# Minibinder design against a Bacteroidota PAS domain S-box protein

Target, a PAS domain S-box protein from Bacteroidota: MIDLRESQRVKALLENSPENFEQIIEETSLAICVTNQHGNYSAVNENYLRLYGYERDEMIGASFLIVVPEDDQDRLQDLHDIFMKLKDEIMRNWEVKNKDGHTFTISADAGFSPDIMGQPHKVTFIWPDDESDQRRMRER

Starting binder: SLEAYQRVADERLDSAEEHLAEVRDVLPEEEVEEIEELIQYLRENPFESEEDLEEFVEGIRYFKEVLLEAQERIAELEEEAQ

This is the structural model for those sequences.
């Protein structure tokens, strides 16, 4: 299960100092992505890159759906759009995929930020369920 | 579609039950019963509108607050055991 104390700590830092978001998202054990109102990556932390096996320039500007199994993509796009309207935190588990197509399960938390890069964003906090995926996220 | 939202909501409720089971020993029995009743209510009341989705999200937000309290309690017990 994701550590909500850690996600809450990072959310509070982002609320207080949104201009420092790039540094703030790196100072955690969680994997973090930051998506704009269309679901395109504006930022990711190193844990996120190692977890999913992408380089940063492959992810920035791409849709978050690249880590979502095809059968789930329409639903998850709709839920992202709903989150951006309601601005709610929602806890969820789901199956995701890395660049090589390996599927794994995660526990997630999310927060709304009105002011990262001067624009509204969803900040997603991720913890993989399996220890092997957790270790891969931290190594390298 | 609302049917797609309900299916994803069921998956989230399954996750909520799993998380509750992990922490129930540090929560008051009355609070565990309230959360179990909330989960059952949300599962049995399918969405008819976007306002119904708002109610679902509010229920999940309440559950997240309970999980946070449980995790804080676990951390306190671990410190006391040092």
């Amino acid at each position: 299960m994701i550590d909500l104390r850690e996600s809450q700590r990072v959310k509070a830092l982002l609320e207080n100092s949104p201009e420092n978001f790039e540094q703030i998202i790196e100072e955690t054990s969680l994997a973090i992505c930051v998506t704009n109102q269309h679901g395109n990556y504006s930022a990711v932390n190193e844990n996120y890159l190692r977890l999913y096996g992408y380089e940063r320039d492959e992810m920035i500007g791409a849709s978050f759906l690249i880590v979502v199994p095809e059968d789930d993509q329409d639903r998850l796009q709709d839920l992202h759009d709903i989150f951006m309207k309601l601005k709610d935190e929602i806890m969820r588990n789901w199956e995701v995929k890395n660049k090589d197509g390996h599927t794994f399960t995660i526990s997630a938390d999310a927060g709304f930020s009105p002011d990262i890069m001067g624009q509204p964003h969803k900040v997603t906090f991720i913890w993989p369920d399996d220890e092997s995926d957790q270790r891969r996220m931290r190594e390298r | 579609s609302l049917e797609a939202y309900q299916r994803v909501a069921d998956e989230r409720l399954d996750s909520a039950e799993e998380h509750l089971a992990e922490v129930r020993d540090v929560l008051p029995e009355e609070e565990v019963e309230e959360i179990e009743e909330l989960i059952q209510y949300l599962r049995e009341n399918p969405f008819e509108s976007e306002e119904d989705l708002e109610e679902f999200v509010e229920g999940i937000r309440y559950f997240k607050e309970v999980l946070l309290e449980a995790q804080e309690r676990i951390a306190e017990l671990e410190e006391e055991a040092q």

Nothing here is measured in a lab: structures and outcomes alike are computed predictions.

## 1. Ala4→Arg

The Ala4→Arg variant is predicted to bind on par with its parent, the starting design. In binder helix 1, alanine only grazes target Arg75, while arginine reaches target Asp78 and forms a salt bridge. The charge pair brings no evident benefit, and Ala4 stays.

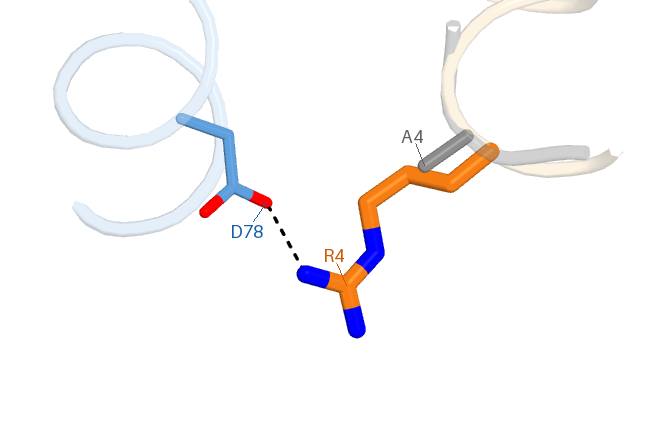
Ala4→Arg near target Asp78, with the old binder laid onto the new pose, the old side chain gray, the new one orange and target residues blue. Throughout, dashed lines are the polar contacts of just the one model drawn; a bond that most other predictions lack is treated as absent in the text.

## 2. Ala16→Asn

With Ala16→Asn, the predicted verdict is no change in binding. This helix 1 position goes from no steady contact to brushing target Met91, while binder Ser15 loses its hydrogen bond to target Asn93. The mutation is dropped.

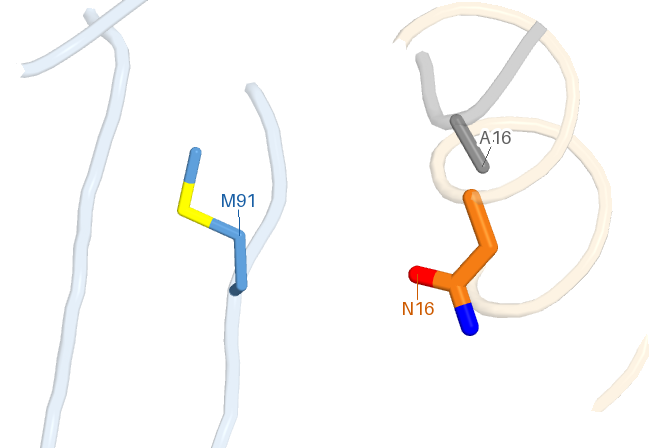
Ala16→Asn with target Met91.

## 3. Glu54→Arg and Lys64→Asn

Together, Glu54→Arg and Lys64→Asn seem binding-neutral in the prediction. Both are in helix 3. Position 54 rests against target Leu86 with either charge. Asn64 gives up lysine's salt bridges to target Glu89 and Asp109, but also removes a positive charge near target Lys11, so the effects may offset. Neither is kept.

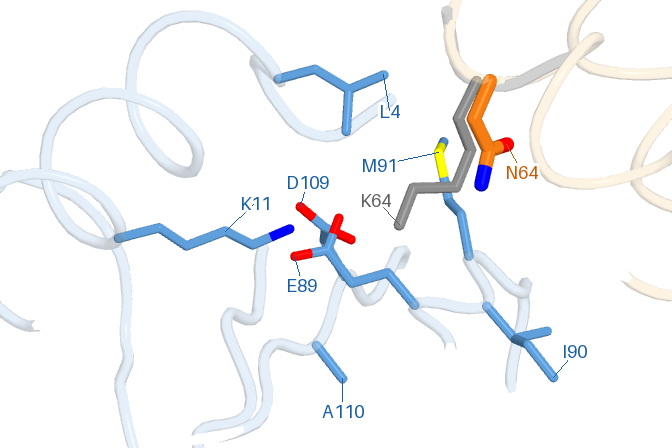
Lys64→Asn with target Lys11, Glu89, Met91, Asp109 and nearby residues.

## 4. Ala16→Ser and Glu22→Trp

If Ala16→Ser and Glu22→Trp are made, binding is expected to be comparable. Position 16 has no steady contact either way, and Trp22, also in helix 1, loses glutamate's faint touch on target Met1. Neither new side chain engages the target, and the parent stands.

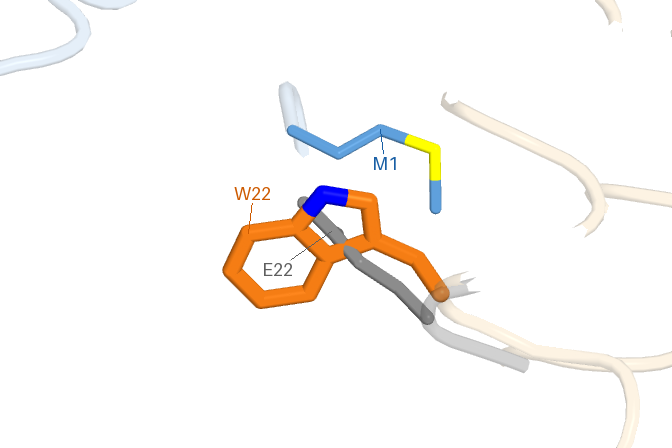
Glu22→Trp with target Met1.

## 5. Arg12→Asn

Arg12→Asn gives a binder predicted to be far better than the parent. Arginine in helix 1 lies against target Ile90 and Arg92, bringing two positive charges together. Asparagine instead contacts target Glu89 and hydrogen bonds to the backbone of Ile90.

Binder His19 also gains a hydrogen bond to the backbone of target Met91, and binder Tyr5 and Val8 pick up target Lys85 and Ile82, respectively. A short, neutral side chain probably relieves repulsion and lets the helix settle against this loop. This becomes the parent.

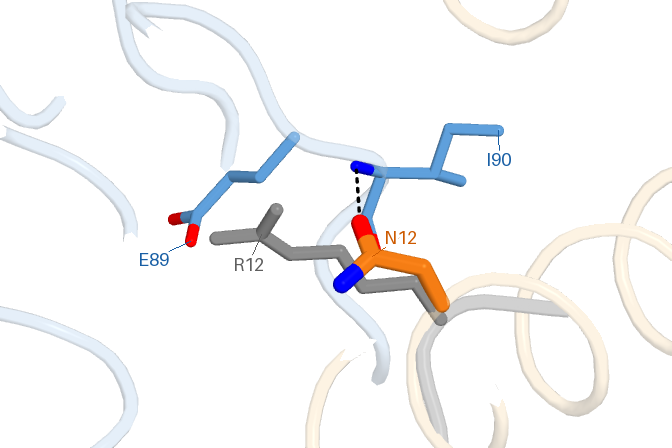
Arg12→Asn with target Glu89 and Ile90, the old binder laid onto the new pose.

## 6. Asn12→Glu

The Asn12→Glu variant is predicted to bind more weakly than the parent. Glutamate forms a salt bridge with target Arg92, but the backbone hydrogen bonds from binder positions 12 and 19 disappear. Backbone pairing appears to matter more here than matching the charge, so Asn12 stays.

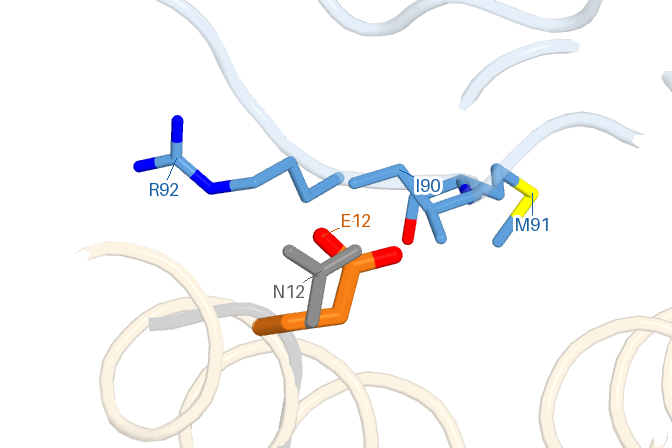
Asn12→Glu with target Ile90, Met91 and Arg92, the old binder laid onto the new pose.

## 7. Arg61→Lys

With Arg61→Lys, the computed verdict is no change in binding. Arginine in helix 3 forms a salt bridge with target Asp88, which lysine hardly reaches. That bridge seems dispensable, though a new hydrogen bond from binder Ser15 to the backbone of target Met91 may compensate. The parent is retained.

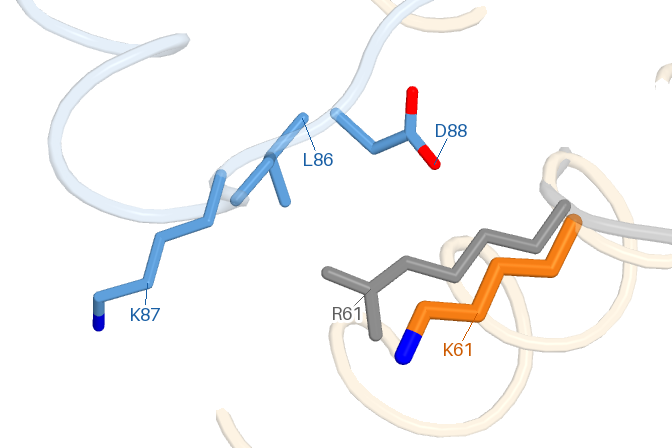
Arg61→Lys with target Leu86, Lys87 and Asp88.

## 8. Glu11→Lys and Lys64→Thr

Glu11→Lys plus Lys64→Thr seems to hurt predicted binding. The charge reversal in helix 1 removes a salt bridge to target Arg75. In this parent, Lys64 bridges target Asp88 and Asp109 and hydrogen bonds to the backbone of Glu89 and Ala110; threonine merely lies against target Leu4 and Arg92. The binder shifts position. Either mutation could be responsible, and both are dropped.

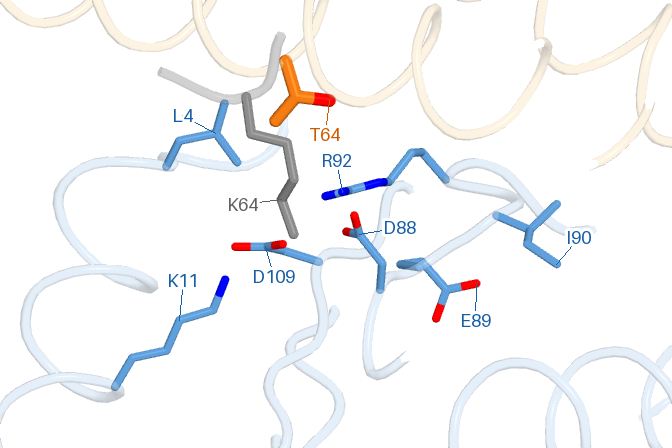
Lys64→Thr with target Leu4, Asp88, Glu89, Arg92, Asp109 and nearby residues.

## 9. Tyr5→His and Glu22→Phe

If Tyr5→His and Glu22→Phe are made, predicted binding is comparable. The smaller ring at position 5 in helix 1 keeps its contact with target Ile82 but loses Lys85, while Phe22 finds no steady partner. Holding Ile82 may be enough. Neither mutation is carried forward.

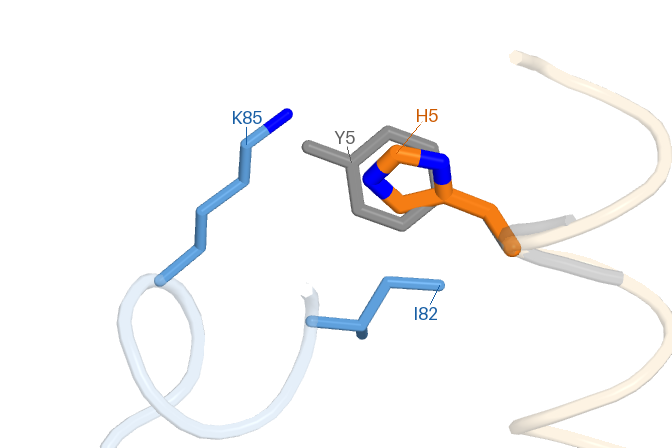
Tyr5→His with target Ile82 and Lys85.

## 10. Lys64→Met

Lys64→Met gives a binder predicted to be poorer than the parent. Methionine has similar reach but no charge: it touches target Leu4, the salt bridges and backbone hydrogen bonds vanish, and the binder moves. Although asparagine was tolerated in step 3, lysine seems to matter in the richer polar network it has with Asn12 present. Lys64 stays.

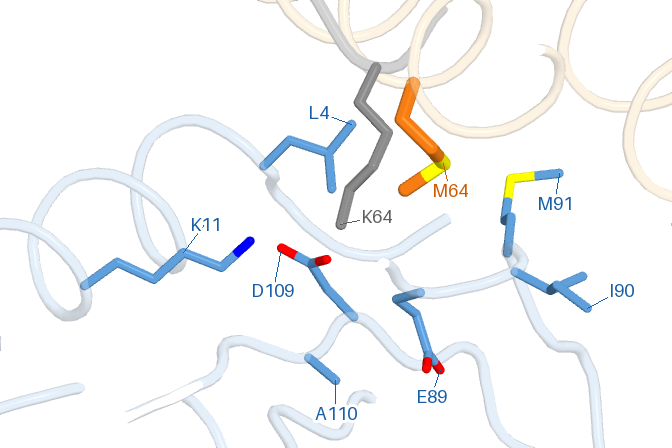
Lys64→Met with target Leu4, Lys11, Glu89, Asp109, Ala110 and nearby residues.

## 11. Lys64→Pro

The Lys64→Pro variant is predicted to bind far more weakly than the parent. Proline loses the same polar network and only skims target Leu4, and binder Ile60 loses contact with target Glu89. Lacking a backbone NH, proline probably also strains helix 3. It is discarded.

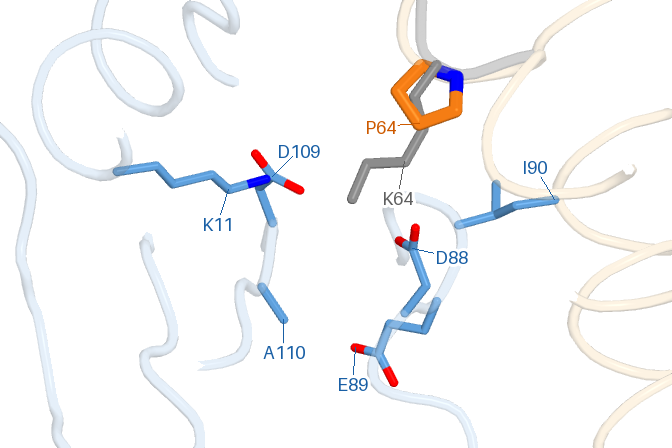
Lys64→Pro with target Asp88, Glu89, Asp109, Ala110 and nearby residues.

## 12. Arg61→His

With Arg61→His, the predicted verdict is improved binding. The salt bridge to target Asp88 gives way to a hydrogen bond and close packing with the same residue, and binder Ala16 now meets target Ile90. Since lysine changed little, the compact ring's fit probably matters more than positive charge. This becomes the parent.

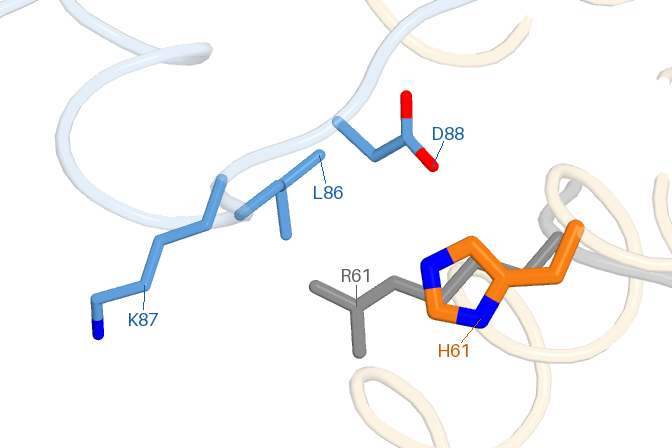
Arg61→His with target Leu86, Lys87 and Asp88.

## 13. Val23→Tyr and Phe63→Tyr

Val23→Tyr plus Phe63→Tyr seems to hurt predicted binding severely. Tyr23 in helix 1 makes fuller contact with target Met1 than valine does, but position 63 in helix 3 loses its hold on target Ile90. Binder Val8 and Asn12 also lose contacts. A hydroxyl may suit the nonpolar Ile90 contact poorly, though the two effects cannot be separated. Both are dropped.

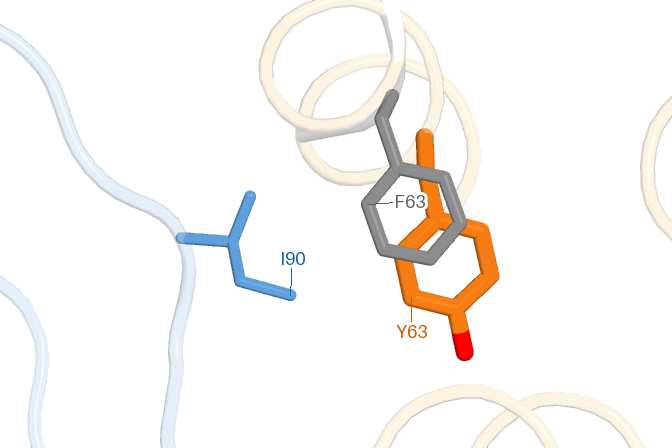
Phe63→Tyr with target Ile90.

## 14. Ser15→Arg

If Ser15→Arg is made, binding is expected to be poorer. Serine in helix 1 sits against target Ile90 and Arg92 and hydrogen bonds to their backbone. Arginine keeps the Ile90 contact, loses the hydrogen bonds and puts a positive charge beside Arg92. Both bulk and repulsion may count against it, and it is not kept.

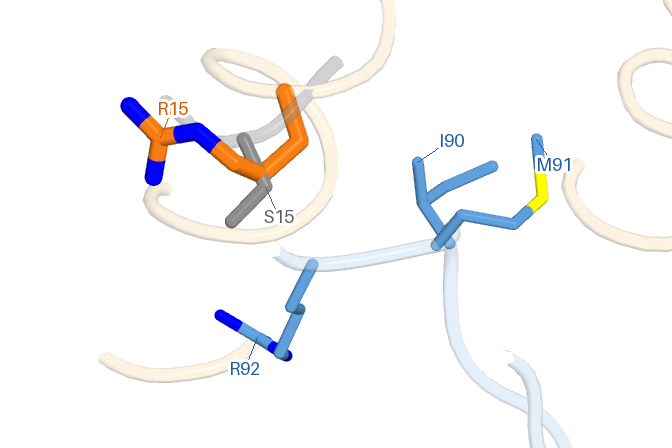
Ser15→Arg with target Ile90, Met91 and Arg92.

## 15. Glu22→Trp

Glu22→Trp gives a binder predicted to be far poorer than the parent. Glutamate only brushes target Met1 and Asn93, whereas tryptophan lies against Met1. Binder His19 loses its backbone hydrogen bond to target Met91, and binder Phe56 leaves target Leu86. Aromatics here were tolerated in steps 4 and 9, with other parents and accompanying mutations, and the contacts do not fully explain the difference. Glu22 stays.

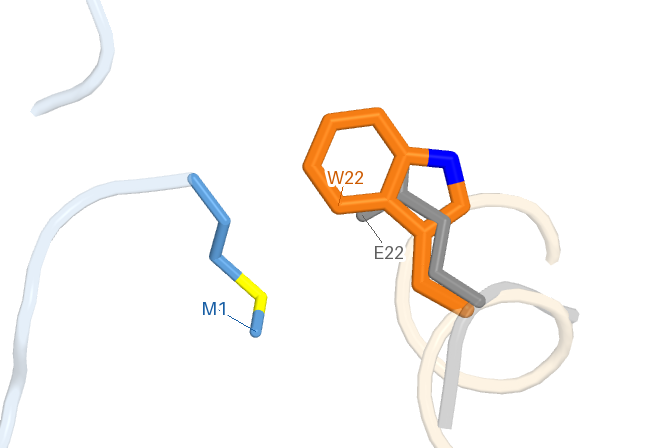
Glu22→Trp with target Met1, the old binder laid onto the new pose.

## 16. Ser15→Tyr

The Ser15→Tyr variant is predicted to bind more weakly than the parent. The ring spreads over target Met91, Arg92 and Asn93, but loses Ile90 and serine's hydrogen bonds. Binder Asn12 and Ala16 lose packing on the same loop. An uncharged large residue also does worse, which suggests limited room. The parent stands.

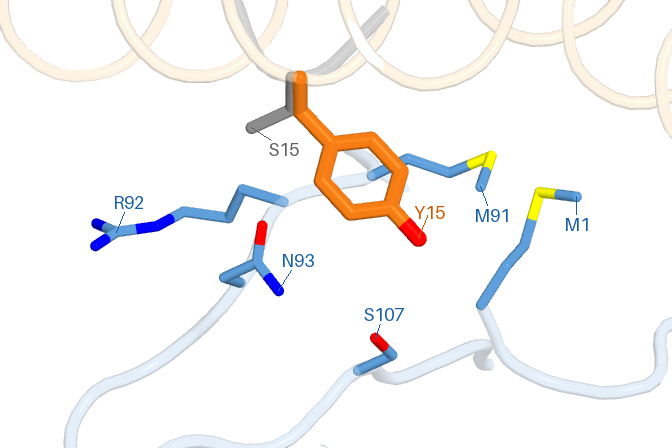
Ser15→Tyr with target Met91, Arg92, Asn93 and nearby residues, the old binder laid onto the new pose.

## 17. Lys64→Tyr

With Lys64→Tyr, the predicted verdict is greatly impaired binding. Tyrosine contacts target Leu4 and hydrogen bonds to Gln8 and Asp109, but forfeits lysine's salt bridges and backbone bonds. A neutral hydroxyl on a rigid ring apparently cannot replace a flexible, charged amine between the target's aspartates. Lys64 is retained.

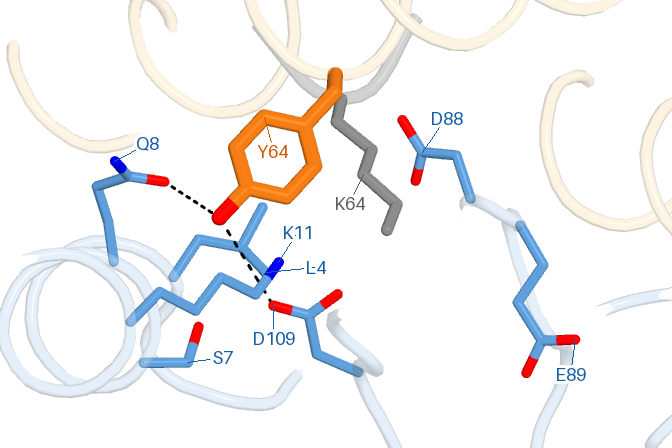
Lys64→Tyr with target Leu4, Gln8, Asp88, Asp109 and nearby residues.

## 18. Val8→Leu

Val8→Leu seems to hurt predicted binding greatly. Valine in helix 1 fits against target Leu79 and Ile82; leucine keeps both and adds Asp78. However, binder Arg7 loses its salt bridge to Asp78, and binder Asn12 and Ala16 lose packing on the target loop. The longer side chain may wedge the helix away. Val8 stays.

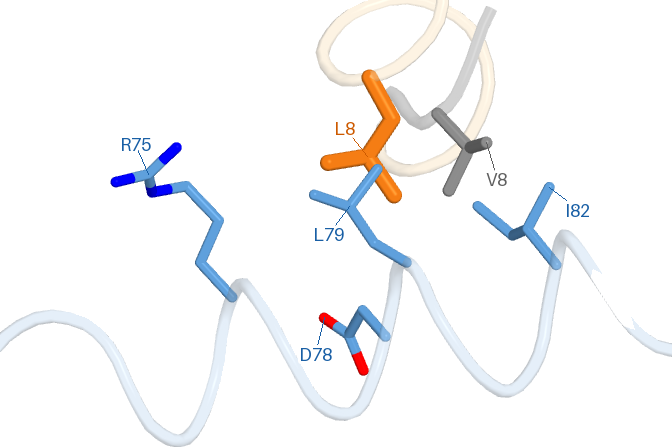
Val8→Leu with target Arg75, Asp78, Leu79 and Ile82.

## 19. Ser15→Ala and Leu42→Phe

If Ser15→Ala and Leu42→Phe are made, binding is expected to be better. Alanine keeps the packing on target Ile90 and Arg92 without serine's hydrogen bonds, so those bonds appear nonessential. Position 42 in helix 2 has no steady target contact before or after. Alanine's helix preference or altered packing within the binder could help, but neither mutation is tested alone. Both are kept.

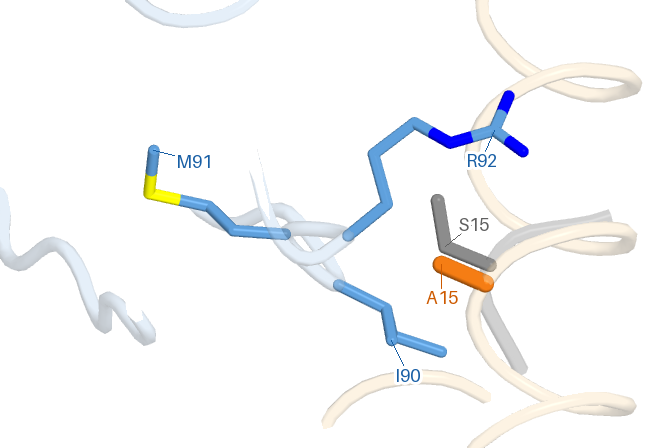
Ser15→Ala with target Ile90, Met91 and Arg92.

## Final design

The best design carries Arg12→Asn, Ser15→Ala, Leu42→Phe and Arg61→His. It is predicted to bind far better than the start, with a confidently modelled interface.

Final binder: SLEAYQRVADENLDAAEEHLAEVRDVLPEEEVEEIEELIQYFRENPFESEEDLEEFVEGIHYFKEVLLEAQERIAELEEEAQ

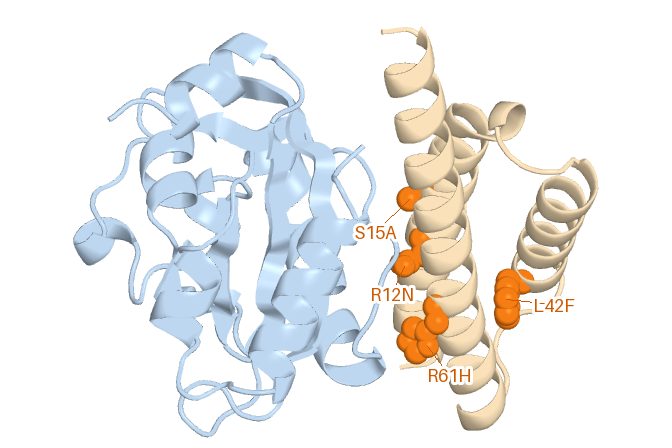
The final complex, with the target pale blue, the binder pale orange and side chains that differ from the start as orange spheres.

## What the target wants

The predictions favor a close fit to the target loop from Asp88 to Arg92. In binder helix 1, that means neutral Asn12 and His19 hydrogen bonding to the loop's backbone, with a small residue at 15. In helix 3, it means His61 against target Asp88, nonpolar Ile60 and Phe63 against target Ile90, and Lys64 bridging target Asp88 and Asp109.

Beside the loop, the modelled interface uses compact Val8 and a ring at binder position 5 against the target helix bearing Leu79 and Ile82. Binder Arg7 pairs with target Asp78, Glu11 with target Arg75 and Arg92, and Glu18 with Arg92. Binder Leu67, Leu68 and Gln71 hold the target's N-terminus, though these are untested by mutation.

The predictions disfavor arginine or glutamate in place of Asn12, large residues at 15, leucine at 8, tyrosines at 23 and 63 together and, once Asn12 is present, replacing Lys64. Tryptophan at 22 is also costly in the His61 parent. An added salt bridge or larger side chain tends not to pay when it disturbs the fit along the loop.